# A nanobody on the helical face of a UPF0033 domain

The surface covered by this nanobody was largely helical, with a loop at one edge and a stretch of strand at another, and it mixed nonpolar side chains with charged ones. It belonged to a UPF0033 domain-containing protein from Actinomycetota. All structures and outcomes here came from computation, and no affinity was measured.

Target sequence: MSVLDCRGQRCPLPVIALARRLPEVEVGEVVRVLADDPAAANDIPAWCRMRGQEYLGATEVDGSPAFDVRRVS

Starting nanobody: QVQLVESGGGLVQAGGSLRLSCAASGSIASFNGLGWYRQAPGKQRELVAVIFSSGLIEYADSVEGRSTISSDNAKNTVYLQLSSLKPEDTAVYYCNALRLLSRRGPDYYQYWGQGTQVTVSS

Numbering runs sequentially along each chain and follows no antibody scheme. Each step made replacements in the binder and was compared with the reference, the best design up to that point.

## 1. S54D/Y108N

In the starting binder, S54 of CDR2 hydrogen-bonded to target D43, and Y108 of CDR3 lay against target R49. Replacing them with aspartate and asparagine was computed to be strongly unfavorable. No reliable pose emerged. A carboxylate beside D43 would plausibly be repelled, and asparagine offers R49 much less surface than a ring, so either could have been responsible.

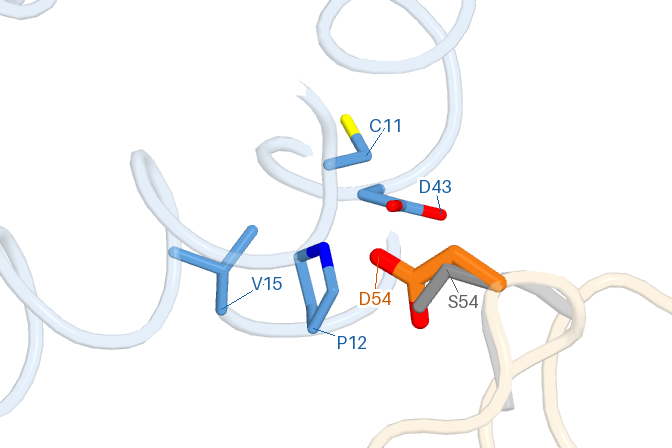
S54D laid onto the earlier pose near target P12 and D43, with the old side chain gray, the new one orange and target residues blue. The close-ups each come from a single predicted structure, whose polar contacts are dashed; the discussion ignores those that don't recur across predictions.

## 2. E58M/R103G

Binder E58 made a hydrogen bond to target W47 and a salt bridge with target R51, whereas binder R103 had no persistent contact. The pair of replacements was computed to be unfavorable, and the binder could not be placed with confidence. Methionine cannot reproduce the polar bonds of a carboxylate, although glycine may also have loosened CDR3.

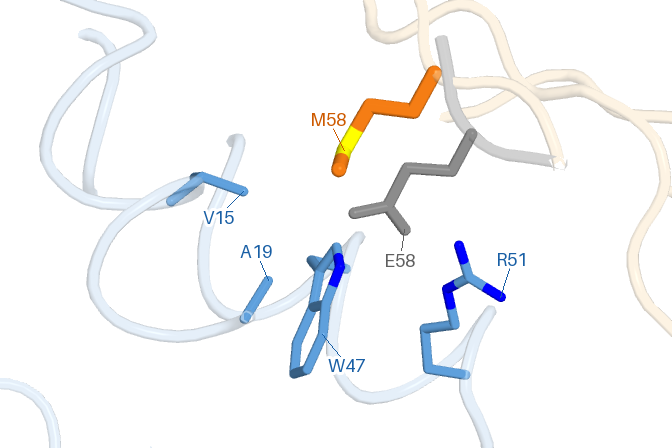
E58M with target W47 and R51.

## 3. G33L/P106W

Both replacements added bulk where contact had been marginal: binder G33 grazed target M50, and binder P106 grazed target Y55. The computed effect was highly unfavorable. With no dependable pose, the cause remained open, but leucine may have crowded M50, or tryptophan may have disturbed the CDR3 loop.

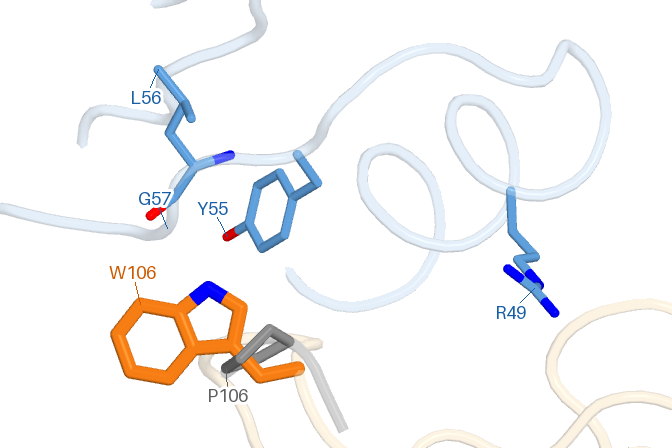
P106W with target R49 and Y55.

## 4. S53G/L98I

Binder S53 only brushed target D43, while binder L98 rested against target A46, R49 and M50. This step was computed to be unfavorable and left the pose uncertain. Isoleucine is as nonpolar as leucine but branches nearer the backbone, which may have spoiled the fit. Added flexibility from G53 was another possibility.

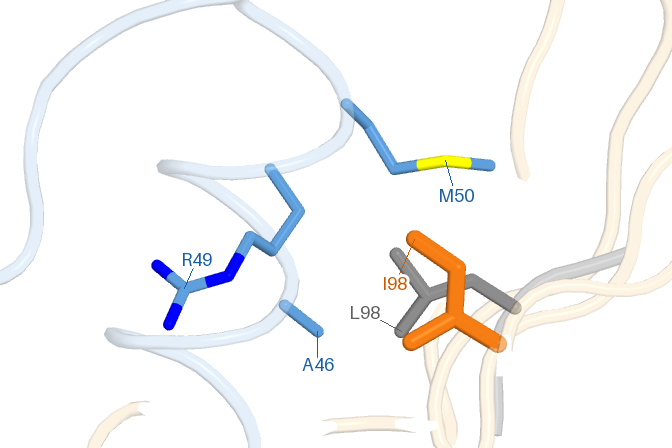
L98I with target A46, R49 and M50.

## 5. S54G/Y108Q

Glycine removed the binder hydroxyl that bonded to target D43, and glutamine replaced the ring on target R49. The result was computed to be unfavorable. G54 still reached D43 through its backbone, and Q108 still leaned on R49. Elsewhere, binder L56 lost touch with target I16, and the backbone hydrogen bond to target Y55 passed from binder R104 to R103. The substitutes apparently kept their partners at some cost to the surrounding fit.

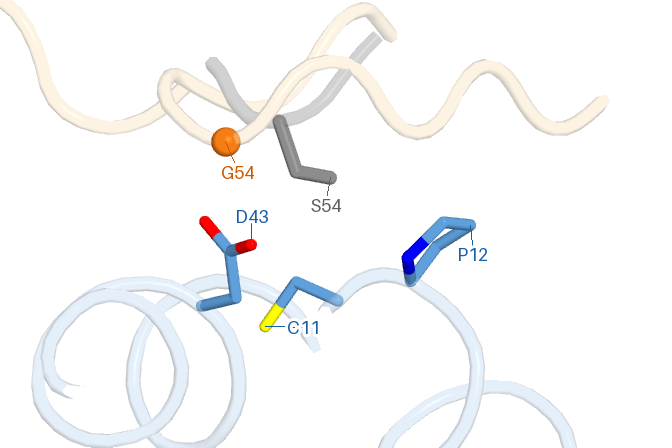
S54G with target C11, P12 and D43.

## 6. F52Y/S102T

Binder F52 lay against target A46, W47 and M50, and binder S102 had no lasting partner. Computation rated these conservative replacements favorable, and the variant became the reference. Y52 covered the same residues, while T102 stayed free of steady contact. Keeping a ring evidently suited this nonpolar patch, but the contacts at these positions did not explain the gain or assign it to either replacement.

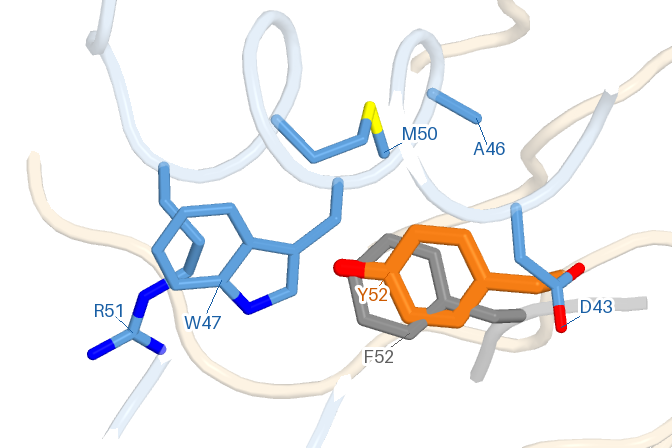
F52Y with target A46, W47 and M50.

## 7. L98S/L100R

Two CDR3 leucines were replaced: L98, on target A46, R49 and M50, and L100, on target N42 and P45. The outcome was computed to be sharply unfavorable, with no credible pose. Both had supplied nonpolar surface along one helix, which a small hydroxyl and a long, charged side chain were probably unable to match.

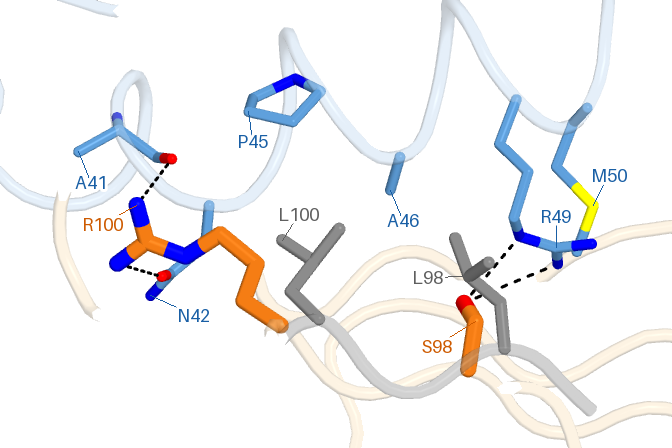
L98S/L100R with target N42, P45, A46, R49 and M50.

## 8. P106I/Y109D

In the current reference, binder P106 formed a backbone hydrogen bond to target R49, and binder Y109 made no steady contact. The step was computed to be favorable, and both replacements were carried forward. I106 kept the hydrogen bond and added packing against target Y55, a reasonable partner for an aliphatic side chain. That packing may have helped, but so might the release of proline's backbone constraint or an indirect effect of D109, which had no stable partner.

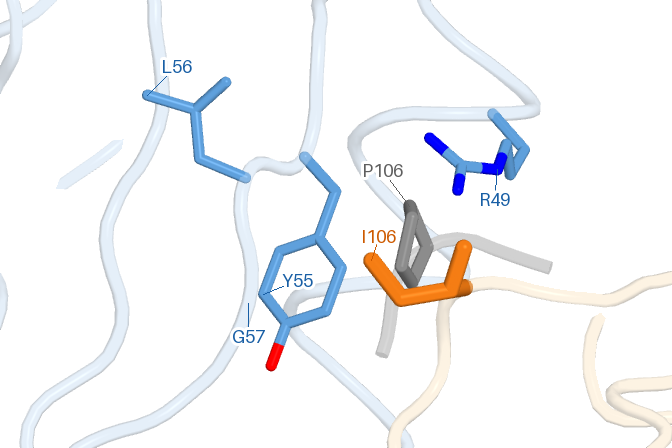
P106I with target R49 and Y55.

## 9. L56I/L100D

Binder L56 covered target P12, V15 and I16, and binder L100 covered target N42 and P45. Isoleucine and aspartate in their places were computed to be very unfavorable. I56 touched target C11, P12, V15 and D43 but left I16, and D100 held no steady contact. Binder E58 regained its salt bridge with target R51, which the reference lacked, and binder Y108 gained packing on target P45 and a hydrogen bond to the A46 backbone. These additions apparently could not offset the lost leucine packing.

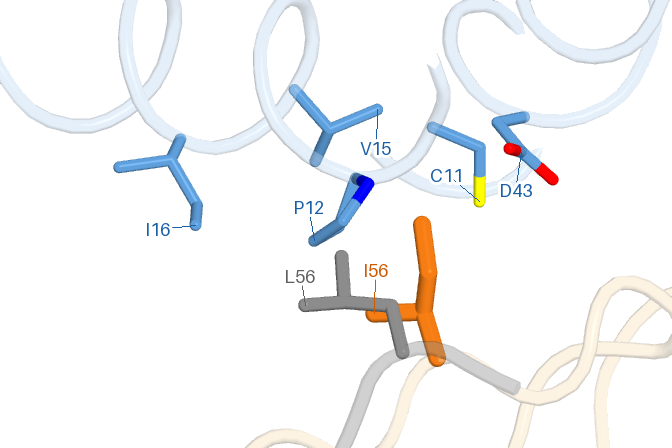
L56I with target C11, P12, V15, I16 and D43.

## 10. L56A/Y108E

This step shortened binder L56, which spanned target P12, V15 and I16, and put an acid in place of binder Y108, next to target R49. It was computed to be unfavorable. A56 reached only P12. E108 packed on R49 and formed a salt bridge with it, and binder E58 paired with target R51, but binder I106 lost its contacts with target R49 and Y55. The new charge pairs seemed to be worth less than the contacts surrendered.

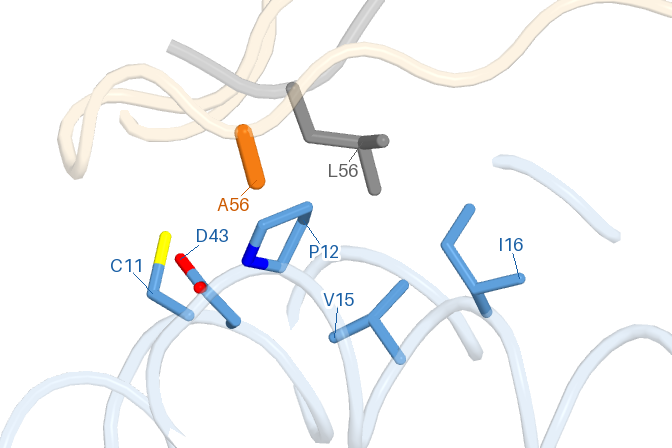
L56A with target P12, V15 and I16.

## 11. L98R/Y108L

Binder L98 and Y108 both touched target R49, with L98 also contacting A46 and M50. A large unfavorable change was computed for their replacement, and no convincing pose remained. Arginine would have brought positive charge to a nonpolar spot beside R49, while leucine lacks the flat face that tyrosine can present to an arginine.

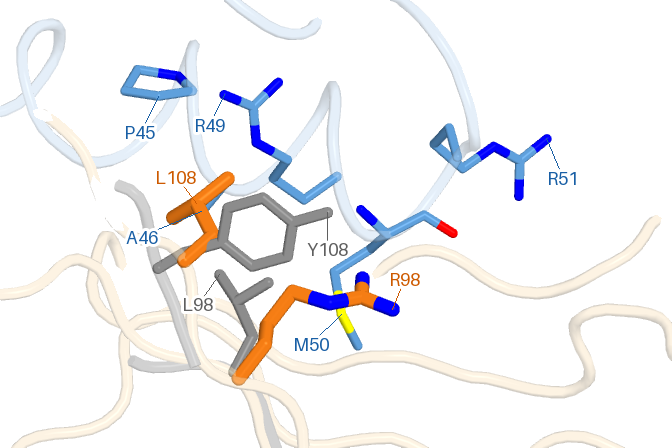
L98R/Y108L laid onto the earlier pose near target A46, R49 and M50.

## 12. S54Y/E58M

In the reference, binder S54 and E58 hydrogen-bonded to target D43 and W47, respectively. The variant was computed to be markedly unfavorable and had no trustworthy pose. Tyrosine may have been too large for the serine's place, and methionine again removed the carboxylate facing W47. Their separate costs were unresolved.

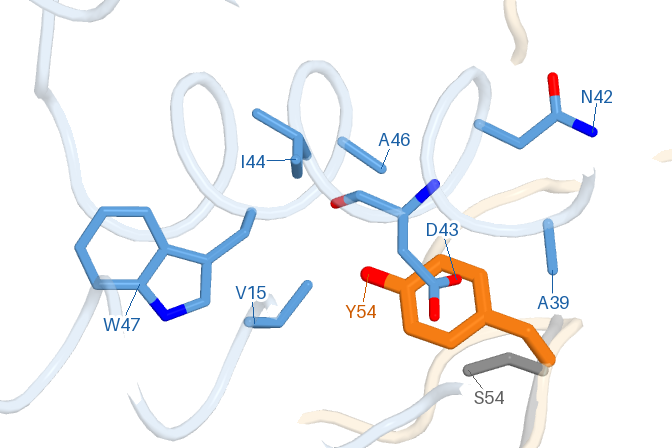
S54Y laid onto the earlier pose near target V15, D43 and W47.

## 13. G33N/Y108F

Asparagine replaced binder G33, at the edge of target M50, and phenylalanine replaced binder Y108, on target R49. Together they were computed to be strongly unfavorable, leaving the pose undefined. Asparagine, like leucine earlier, may have been too large at position 33. Because the replacements came together, the step did not establish whether the tyrosine hydroxyl mattered.

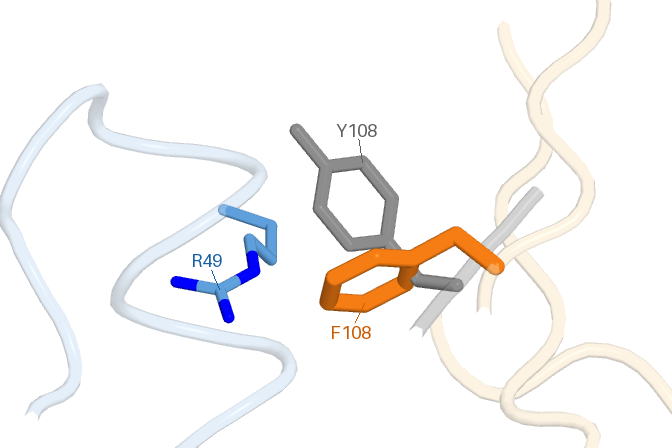
Y108F laid onto the earlier pose beside target R49.

## 14. G35Y/L100P

Binder G35 made only glancing contact with target M50, and binder L100 sat on target N42 and P45. The computed outcome was heavily unfavorable, and the pose shifted. Y35 packed on target A46 and R49, while P100 merely skimmed N42. Binder Y37 lost its packing and hydrogen bond with M50. Binder L47 moved from target R51 to M50, and binder E58 gained contact with M50 and a salt bridge with R51. The new ring may have displaced the framework, with proline weakening the CDR3 contact.

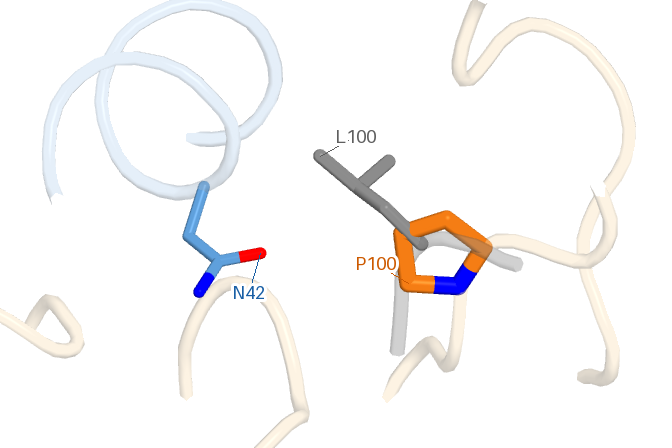
L100P near target N42, with the old binder laid onto the new pose.

## 15. L98Q/Y108L

Glutamine took the place of binder L98 over target A46, R49 and M50, and leucine replaced binder Y108 on R49. This too was computed to be very unfavorable, without a confident pose. An amide probably suited the nonpolar site poorly, although Y108L, shared with step 11, could have accounted for both results.

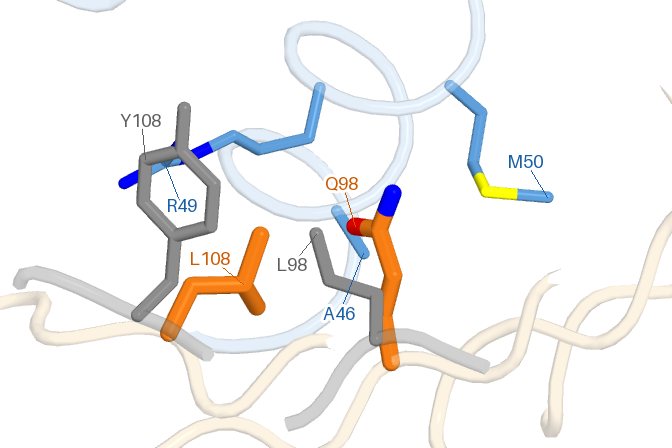
L98Q/Y108L with target A46, R49 and M50.

## 16. S54T/L56N

Both replacements fell in CDR2, where S54 bonded to target D43 and L56 lay on target P12, V15 and I16. Their effect was computed to be severely unfavorable, and no pose could be trusted. Threonine kept a hydroxyl but added a branch that may not have fitted. Asparagine offered a polar group to a patch with little to satisfy it.

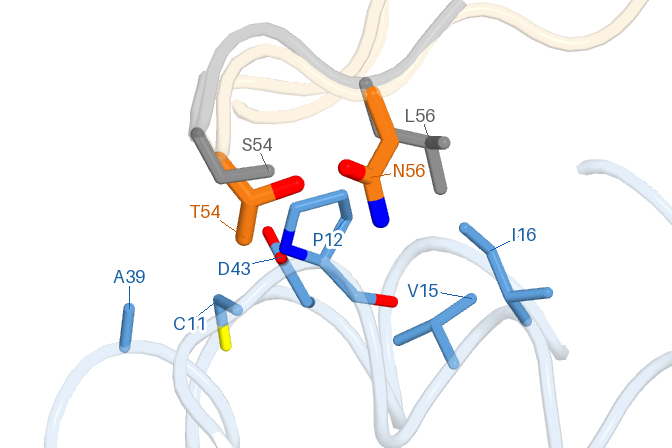
S54T/L56N laid onto the earlier pose near target P12, V15, I16 and D43.

## 17. G33A/I106E

Binder G33 scarcely reached target M50, while binder I106 packed on target Y55 and made a backbone hydrogen bond to target R49. The pair was computed to be favorable and became the reference. A33 now packed on M50, E106 only brushed R49, and binder E58 recovered its salt bridge with target R51. A methyl group plausibly filled a gap too small for leucine or asparagine, though its contribution was not isolated. The packing of I106 was evidently dispensable in this setting.

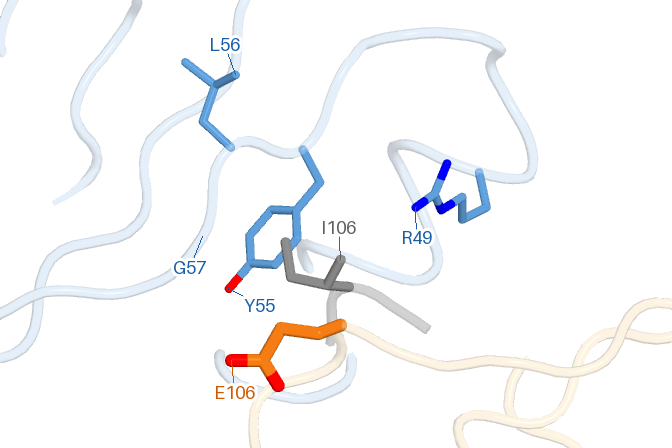
I106E with target R49 and Y55.

## What the target wants from a binder

The design from step 17 was the best overall. It carried G33A/F52Y/S102T/P106E/Y109D, had a confidently predicted interface and was computed to be far more favorable than the start.

Final nanobody: QVQLVESGGGLVQAGGSLRLSCAASGSIASFNALGWYRQAPGKQRELVAVIYSSGLIEYADSVEGRSTISSDNAKNTVYLQLSSLKPEDTAVYYCNALRLLTRRGEDYDQYWGQGTQVTVSS

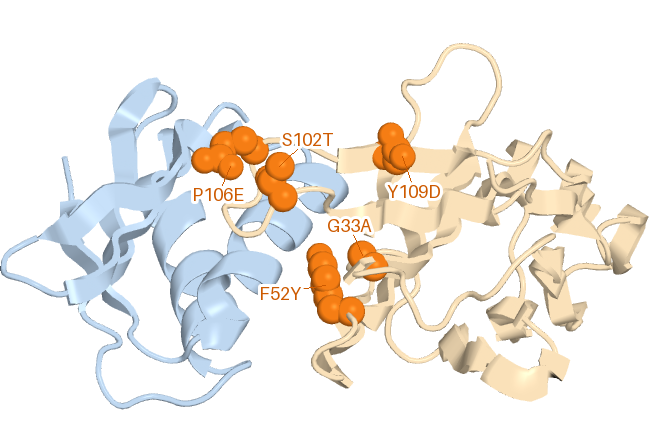
The final complex, with the target pale blue, the binder pale orange and side chains that differ from the start as orange spheres.

The predictions favored close nonpolar packing around target M50, supplied by binder A33, Y37, V50, Y52 and L98, with Y37 also bonding to its backbone. Position 52 suited an aromatic ring, and positions 33 and 35 were best kept small. Leucine was preferred at binder 56, over target P12, V15 and I16, and at 98 and 100, along the helix from target N42 to M50.

Around this core, the models favored binder E58 facing target W47 and R51, L47 against R51, Y108 against target R49, and the R104 backbone bonded to target Y55. Serine fared best at binder 54, although its bond to target D43 was not a feature of the final interface. Binder positions 102, 106 and 109 accepted change.

The predictions argued against trading the leucines for polar, shorter or differently branched residues, crowding target M50, placing acid or bulk beside target D43, and giving up packing for a salt bridge. Since every step paired two replacements, these preferences remained inferences about the individual positions.